The target is a universal stress protein from Archaea.

Target sequence: MYDTILLPTDGSEAAADAAVHAFSHARRYDATVHVLSVVELSSGLGLADRDSEKVEQLRAERAGAAEELVEGANDGTADVEITVEVGSPARVITDYAARIGADLAVMSTHARSGAGRFLFGSVTERVIQDSNTPVLAVQRE

Starting binder: MTEEEEIERAERMIRHVLEVFRDDPRPFRHAARGGLELAVSVSPDTSDETIRKIEEIFERLMKELGVEGAKLLVKRN

Computed backbone of the complex, before any changes:
Amino acid sequence: MYDTILLPTDGSEAAADAAVHAFSHARRYDATVHVLSVVELSSGLGLADRDSEKVEQLRAERAGAAEELVEGANDGTADVEITVEVGSPARVITDYAARIGADLAVMSTHARSGAGRFLFGSVTERVIQDSNTPVLAVQRE
Amino acid sequence: MTEEEEIERAERMIRHVLEVFRDDPRPFRHAARGGLELAVSVSPDTSDETIRKIEEIFERLMKELGVEGAKLLVKRN
Repeated sequence: MYDTILLPTDGSEAAADAAVHAFSHARRYDATVHVLSVVELSSGLGLADRDSEKVEQLRAERAGAAEELVEGANDGTADVEITVEVGSPARVITDYAARIGADLAVMSTHARSGAGRFLFGSVTERVIQDSNTPVLAVQRE
Repeated sequence: MTEEEEIERAERMIRHVLEVFRDDPRPFRHAARGGLELAVSVSPDTSDETIRKIEEIFERLMKELGVEGAKLLVKRN
């Protein structure tokens, strides 16, 4: 039933609470956690820049950050796949969820700005709108 | 998919999420004011009555499992 869980991250600590939740789901249901880090390039660094040394350095940094996130959240019992993609975060996340047949996407969201103005960050809100995959939004402190 | 099948699918997802939260409250304790929000999709032609039933199931399961601080968003795709 829930054997495939998607955990998107931007390489920051913002995903830490979401990661704990994703691995709790995986342990309970023997699921694989797919950690997806998306490297977003500015408009000036479009598709022609995907293979540059700078992008490869960013990919390596994001893979390292994803590994650290997993070490902090996985107590060693869940299967993990780590993937780094380049592109627009919401589109990459939505497409990836469909490709792997994700049963649940666990995502961090921003704390409410201005006393609860938003429940979700812009990426999370777009994934909720664009994807048929259920989204568990974990609001960080 | 029939509306009954949508309700059953939503109920299973809600129960799975809430049971994990009940059994491992670490994210809940850490996010004391933030909480959790589960977004689930239904088909574009799903009735308002079916959506209300799913929302009622969510509230019932919250009470049954003793979970607080979770919210549900049901959206039409």

All structures and effects on binding described here are computational predictions, not laboratory measurements.

## Round 1: Lys75Tyr

Lys75, on the binder's second strand, packs against target Ile128 and Gln129 and hydrogen-bonds to the Ile128 backbone. With tyrosine here, predicted binding is much weaker, so the starting design remains the parent, the best so far. The ring touches only Ile128, and the hydrogen bond is gone. Lysine's flexible chain probably delivers a donor to the backbone in a way a rigid ring cannot.

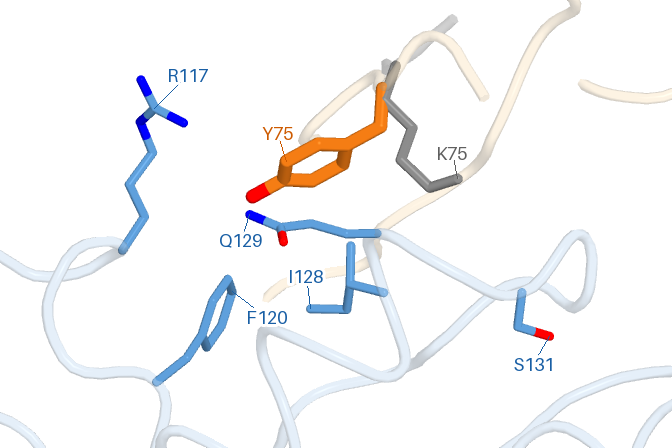
Lys75Tyr near Ile128, Gln129 and Ser131, with the old side chain gray, the new one orange and target residues blue. These views use one predicted model apiece and draw its polar contacts as dashes; the text goes by what most predictions agree on, which may be fewer bonds.

## Round 2: Glu37Leu

Glu37, on the binder's first strand, lies against target Phe120 while its backbone pairs with Ala137. Predicted affinity increases with leucine, and this design becomes the parent. Leu37 keeps the pairing and packs on both Phe118 and Phe120. An aromatic patch offers a carboxylate little in return for shedding water, so a hydrocarbon likely suits it better.

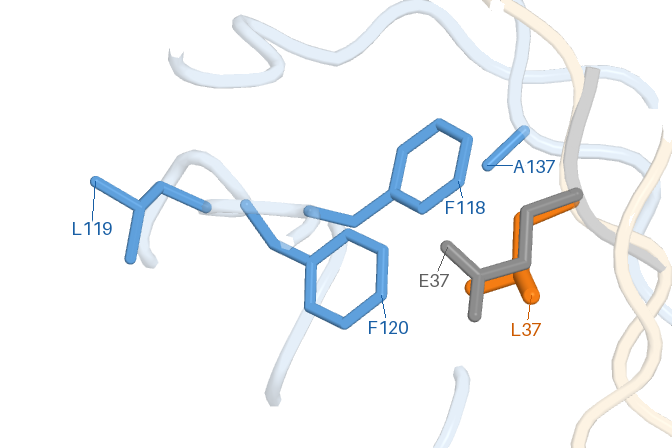
Glu37Leu with target Phe118, Phe120 and Ala137.

## Round 3: Lys75Leu

In the new parent, binder Lys75 hydrogen-bonds to the backbone of target Ile128, Gln129 and Ser131. Leucine is predicted to be deleterious and is dropped. Like tyrosine, it retains only the packing on Ile128, which suggests that hydrophobic contact cannot replace lysine's bonds to the backbone.

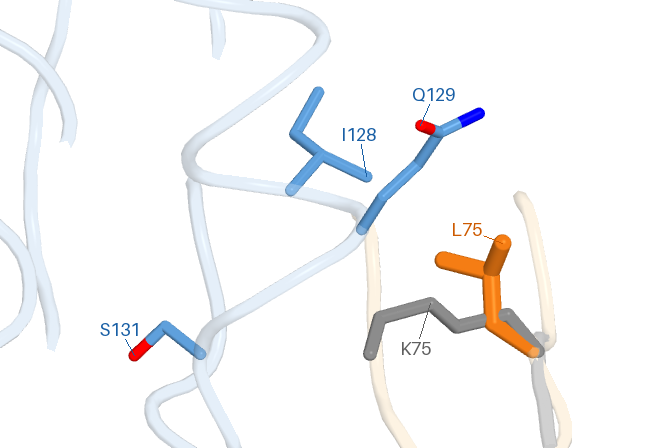
Lys75Leu beside target Ile128, Gln129 and Ser131.

## Round 4: Val20Leu

Val20, in the binder's first helix, nestles against Ser24, His25, Arg28 and Tyr29 of a target helix. Leucine is expected to reduce affinity, so valine stays. Leu20 contacts only Ser24 and His25, and binder Asp24 loses its salt bridge to target Arg27. The longer side chain may fit poorly enough to disturb its neighbors.

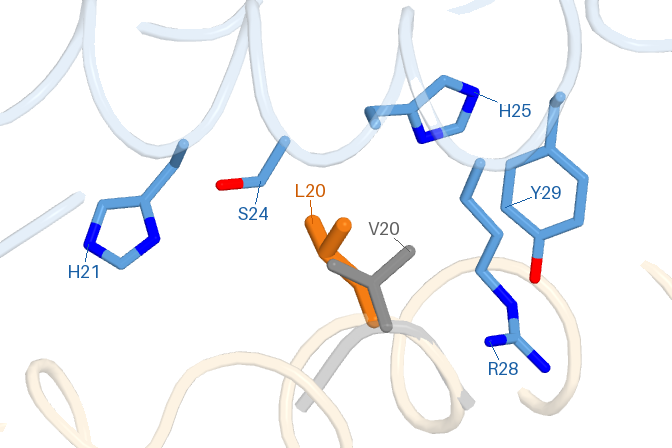
Val20Leu against target Ser24, His25, Arg28 and Tyr29.

## Round 5: Val20Gln

Glutamine now replaces the same binder valine, between target Ser24, His25, Arg28 and Tyr29. Predicted binding is greatly reduced, and the parent stands. Only the His25 contact survives, and the salt bridge to target Arg27 again disappears. Extra length is the likely problem, perhaps compounded by an amide with no hydrogen-bonding partner.

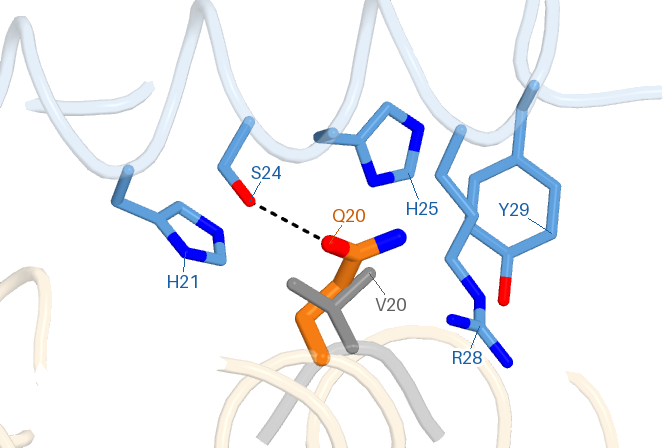
Val20Gln with target Ser24, His25, Arg28 and Tyr29.

## Round 6: Glu19Asp

Glu19, in the binder's first helix, forms a salt bridge with target Arg28. Shortening it to aspartate is predicted to be neutral, and the change is not kept. Asp19 still reaches Arg28, so length appears to matter little here.

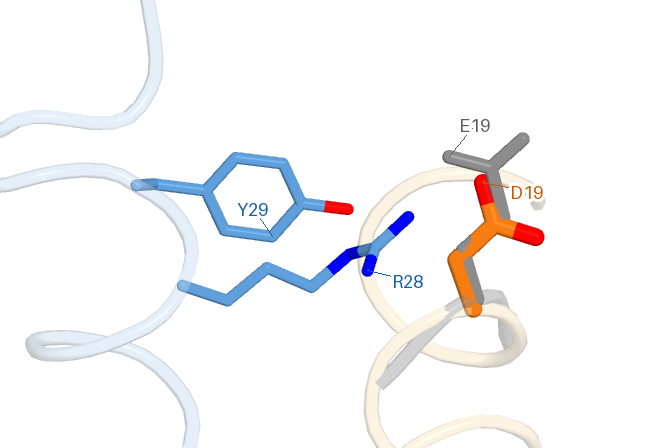
Glu19Asp near target Arg28 and Tyr29.

## Round 7: Val17Tyr

Val17, also in the binder's first helix, packs on target His25 and Leu136. Predicted affinity decreases sharply with tyrosine, which is discarded. Tyr17 touches Leu136 but loses His25. The ring is probably too bulky for the space where this helix meets the target's sheet.

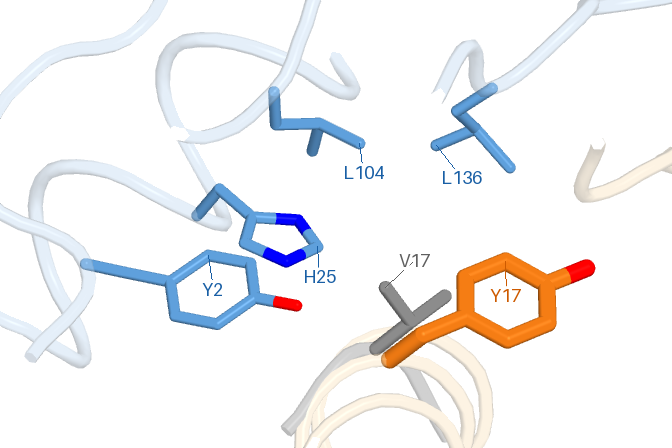
Val17Tyr among target Tyr2, His25, Leu104 and Leu136.

## Round 8: Met13Ile

One turn earlier, binder Met13 rests on target Tyr2 and Pro134. Predicted binding is improved with isoleucine, and the change is carried forward. Ile13 touches only Pro134, so added contacts do not explain the gain. A shorter, less flexible side chain may simply settle more readily against the proline.

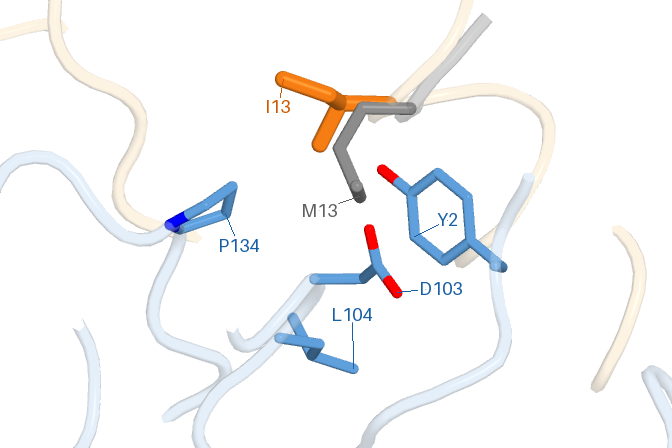
Met13Ile beside target Tyr2, Leu104 and Pro134.

## Round 9: Asp45Lys

Asp45 sits in a binder loop and has no lasting contact with the target. Reversing its charge leaves predicted binding essentially unchanged, so the parent keeps aspartate. Lys45 finds no partner either, presumably because it is too far from the interface.

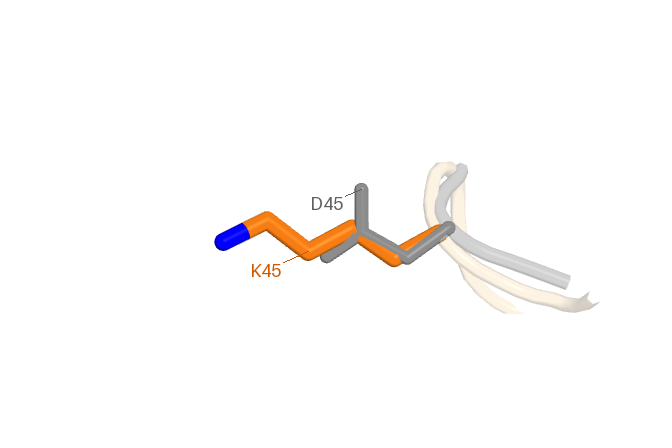
Asp45Lys, with no target residue close enough to be drawn.

## Round 10: Glu19Lys

This change reverses the charge on binder Glu19, the salt-bridge partner of target Arg28. It is predicted to be neutral and is not adopted. Lys19 puts a positive charge near the arginine, while binder Arg33 gains a salt bridge to target Glu141. Either that compensates or, as the tolerance of both aspartate and lysine suggests, the original pair contributes little.

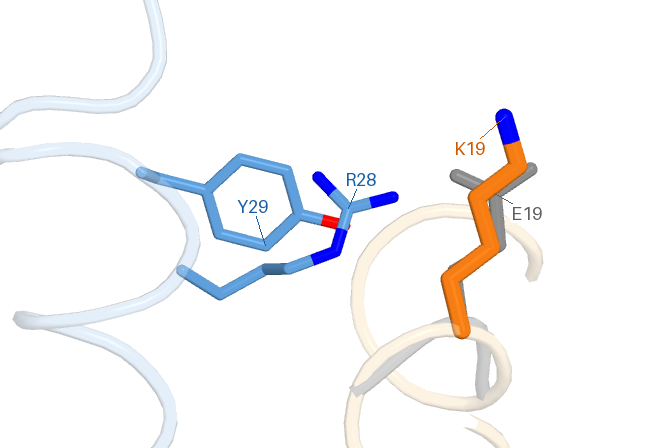
Glu19Lys near target Arg28 and Tyr29.

## Round 11: Asn77Thr

Asn77, the binder's last residue, hydrogen-bonds to target Asn132. Predicted affinity is about the same with threonine, and asparagine stays. Thr77 packs on Asn132 without the hydrogen bond. At a chain end, water may substitute easily for such a bond.

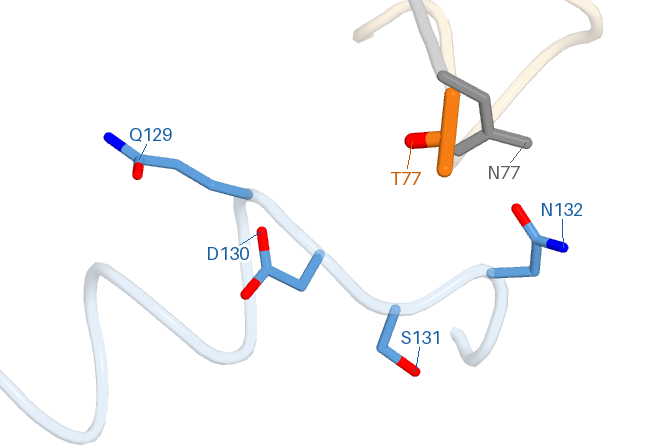
Asn77Thr beside target Ser131 and Asn132.

## Round 12: Leu37Val

Binder Leu37 covers target Phe118 and Phe120 and pairs with the Ala137 backbone. Valine leaves predicted binding unchanged, so leucine is retained. Val37 preserves these contacts, and binder Leu73 now also touches Phe120. Nonpolar character seems to matter more here than exact shape.

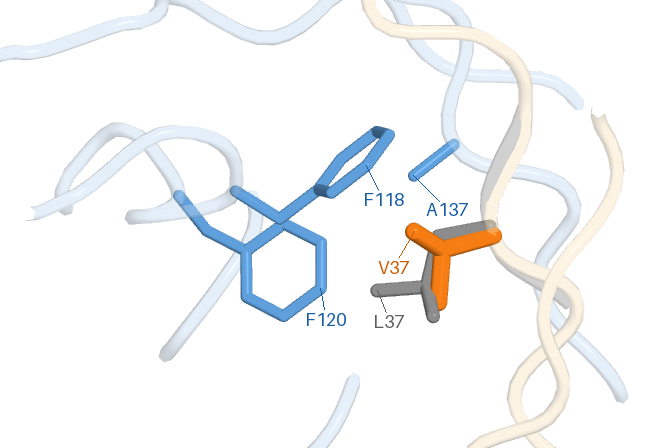
Leu37Val with target Phe118, Phe120 and Ala137.

## Round 13: His30Asn

His30, in the binder's second helix, leans on target Asp17. Asparagine is expected to have little effect on affinity and is not taken forward. It merely grazes target Asp17, His21, Val138 and Gln139, while binder Arg33 picks up a salt bridge to Glu141. In this parent, the histidine's packing appears dispensable.

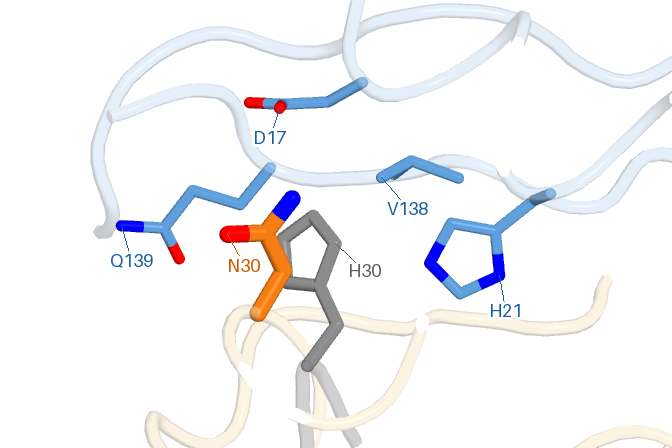
His30Asn near target Asp17, His21, Val138 and Gln139.

## Round 14: Phe21Ile

Phe21, in the binder's first helix, packs against target His21. With isoleucine, predicted binding is stronger, making this the new parent. Ile21 has no persistent target contact, but other binder residues gain some: Arg9 hydrogen-bonds to the Asn132 backbone, His30 bonds to Glu141, and Arg26 packs on target Val20. Meanwhile, binder Val17 leaves Leu136 and Asp23 no longer packs on Arg28. The benefit looks indirect, perhaps because removing the ring lets the helices reseat.

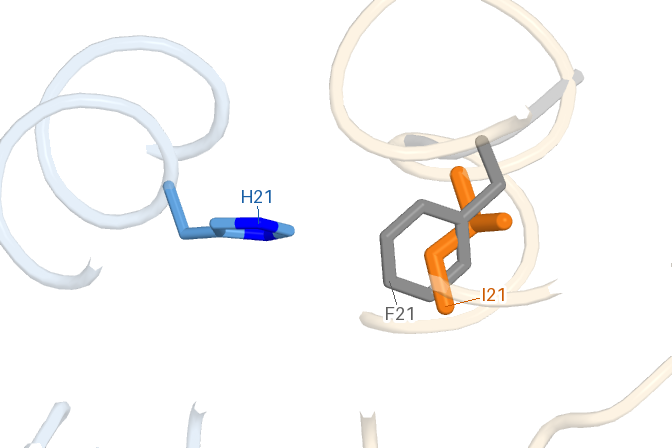
Phe21Ile next to target His21.

## Round 15: Val17Thr

Binder Val17 now rests on target Leu104. Threonine is predicted to be neutral, and the parent keeps valine. Thr17 trades that packing for a hydrogen bond to target Tyr2. Since threonine resembles valine in shape, this result and the tyrosine one suggest that size matters more than polarity here.

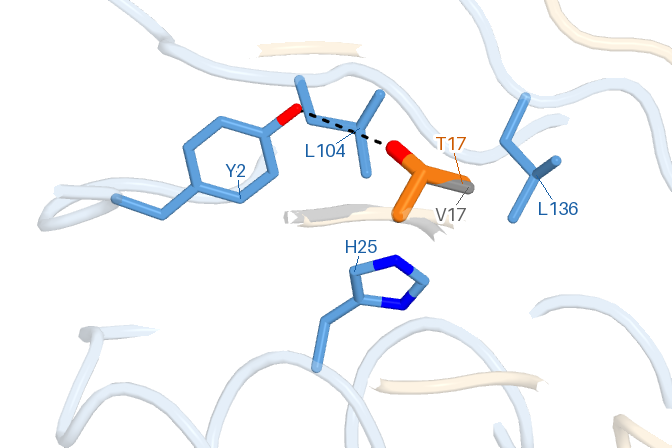
Val17Thr among target Tyr2, His25, Leu104 and Leu136.

## Round 16: Val20Thr

The same swap is made at binder Val20, still against target Ser24, His25, Arg28 and Tyr29. Predicted affinity barely moves, and valine remains. Thr20 loses Arg28 and Tyr29 but keeps the other contacts and hydrogen-bonds to His25. Set beside leucine and glutamine, this points to a preference for a small, beta-branched side chain, with the new bond possibly offsetting lost packing.

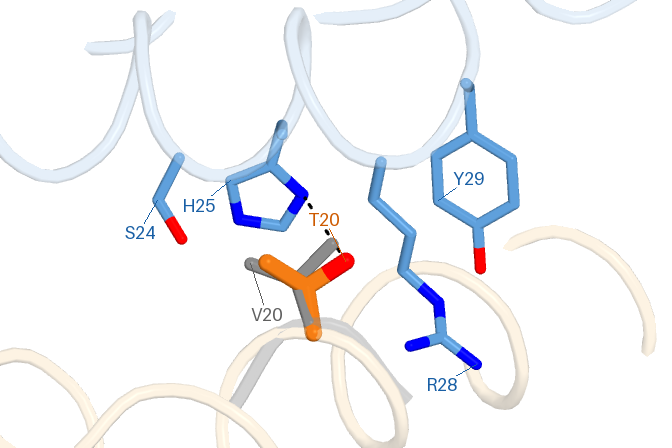
Val20Thr against target Ser24, His25, Arg28 and Tyr29.

## Round 17: Leu36Ile

Leu36, on the binder's first strand, packs on target His21 and Val138. Predicted binding is unchanged with isoleucine, so the parent carries on. Ile36 keeps His21 and exchanges Val138 for Leu136, apparently an even trade between nonpolar neighbors.

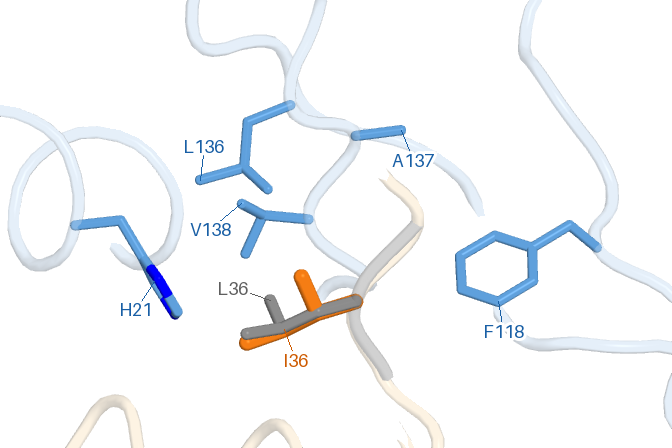
Leu36Ile with target His21, Leu136 and Val138.

## Round 18: Asp24Gly

Asp24, in the loop between the binder's first two helices, hydrogen-bonds to target Ser24 and forms a salt bridge with Arg27. Glycine is expected to reduce affinity and is rejected. Both interactions vanish, and binder Arg26 and Pro27 lose their packing on target Val20 and His21. The carboxylate probably anchors this loop, though glycine's flexibility could also contribute.

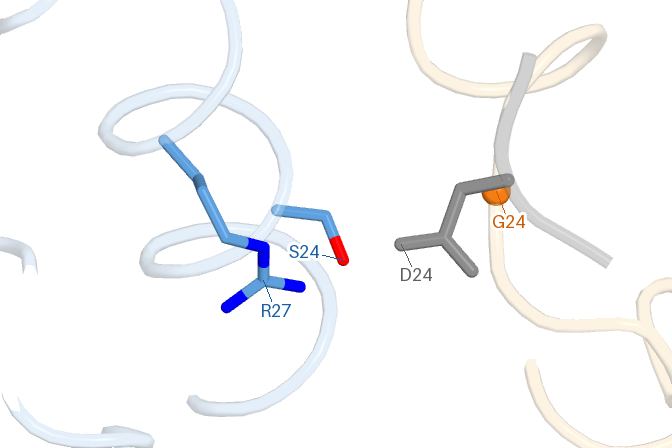
Asp24Gly beside target Ser24 and Arg27.

## Round 19: Ile13Val

Binder Ile13 sits on target Pro134. Trimming it to valine is predicted to be neutral, and isoleucine stays. Val13 still touches the proline, although binder Arg9 loses its bond to the Asn132 backbone. Either compact, branched side chain seems adequate.

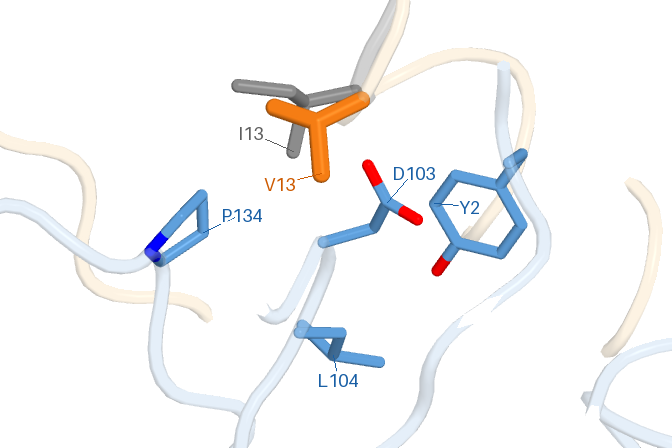
Ile13Val near target Tyr2, Leu104 and Pro134.

## The final design and what the target wants

The best design is Met13Ile+Phe21Ile+Glu37Leu, from round 14. Its interface is confidently modelled, and its predicted binding is much stronger than the starting design's.

Final binder: MTEEEEIERAERIIRHVLEVIRDDPRPFRHAARGGLLLAVSVSPDTSDETIRKIEEIFERLMKELGVEGAKLLVKRN

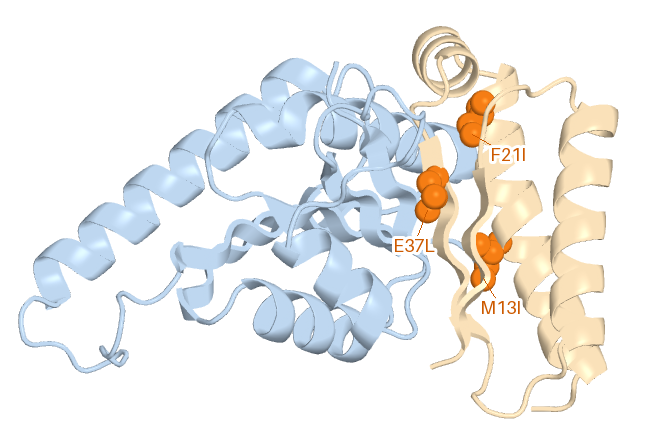
The final complex, with the target pale blue, the binder pale orange and side chains that differ from the start as orange spheres.

The modelled interface is built around backbone pairing of binder Gly35, Leu37 and Ala39 with target Gln139, Ala137 and Val135. Along this strand, the predictions favor leucine or valine over glutamate at position 37, facing target Phe118 and Phe120, and accept leucine or isoleucine at 36.

On the binder's first helix they favor compact, branched side chains: isoleucine or valine at 13, valine or threonine at 17 and 20, and isoleucine over phenylalanine at 21. They argue against a bulky ring at 17 and longer side chains at 20.

Among polar residues, the predictions favor keeping binder Asp24 for target Ser24 and Arg27, and Lys75 for the target backbone around Ile128, avoiding glycine at the former and leucine or tyrosine at the latter. Binder positions 19, 30, 45 and 77 tolerate the changes tried, so a salt bridge or hydrogen bond in a model is not always one the design depends on.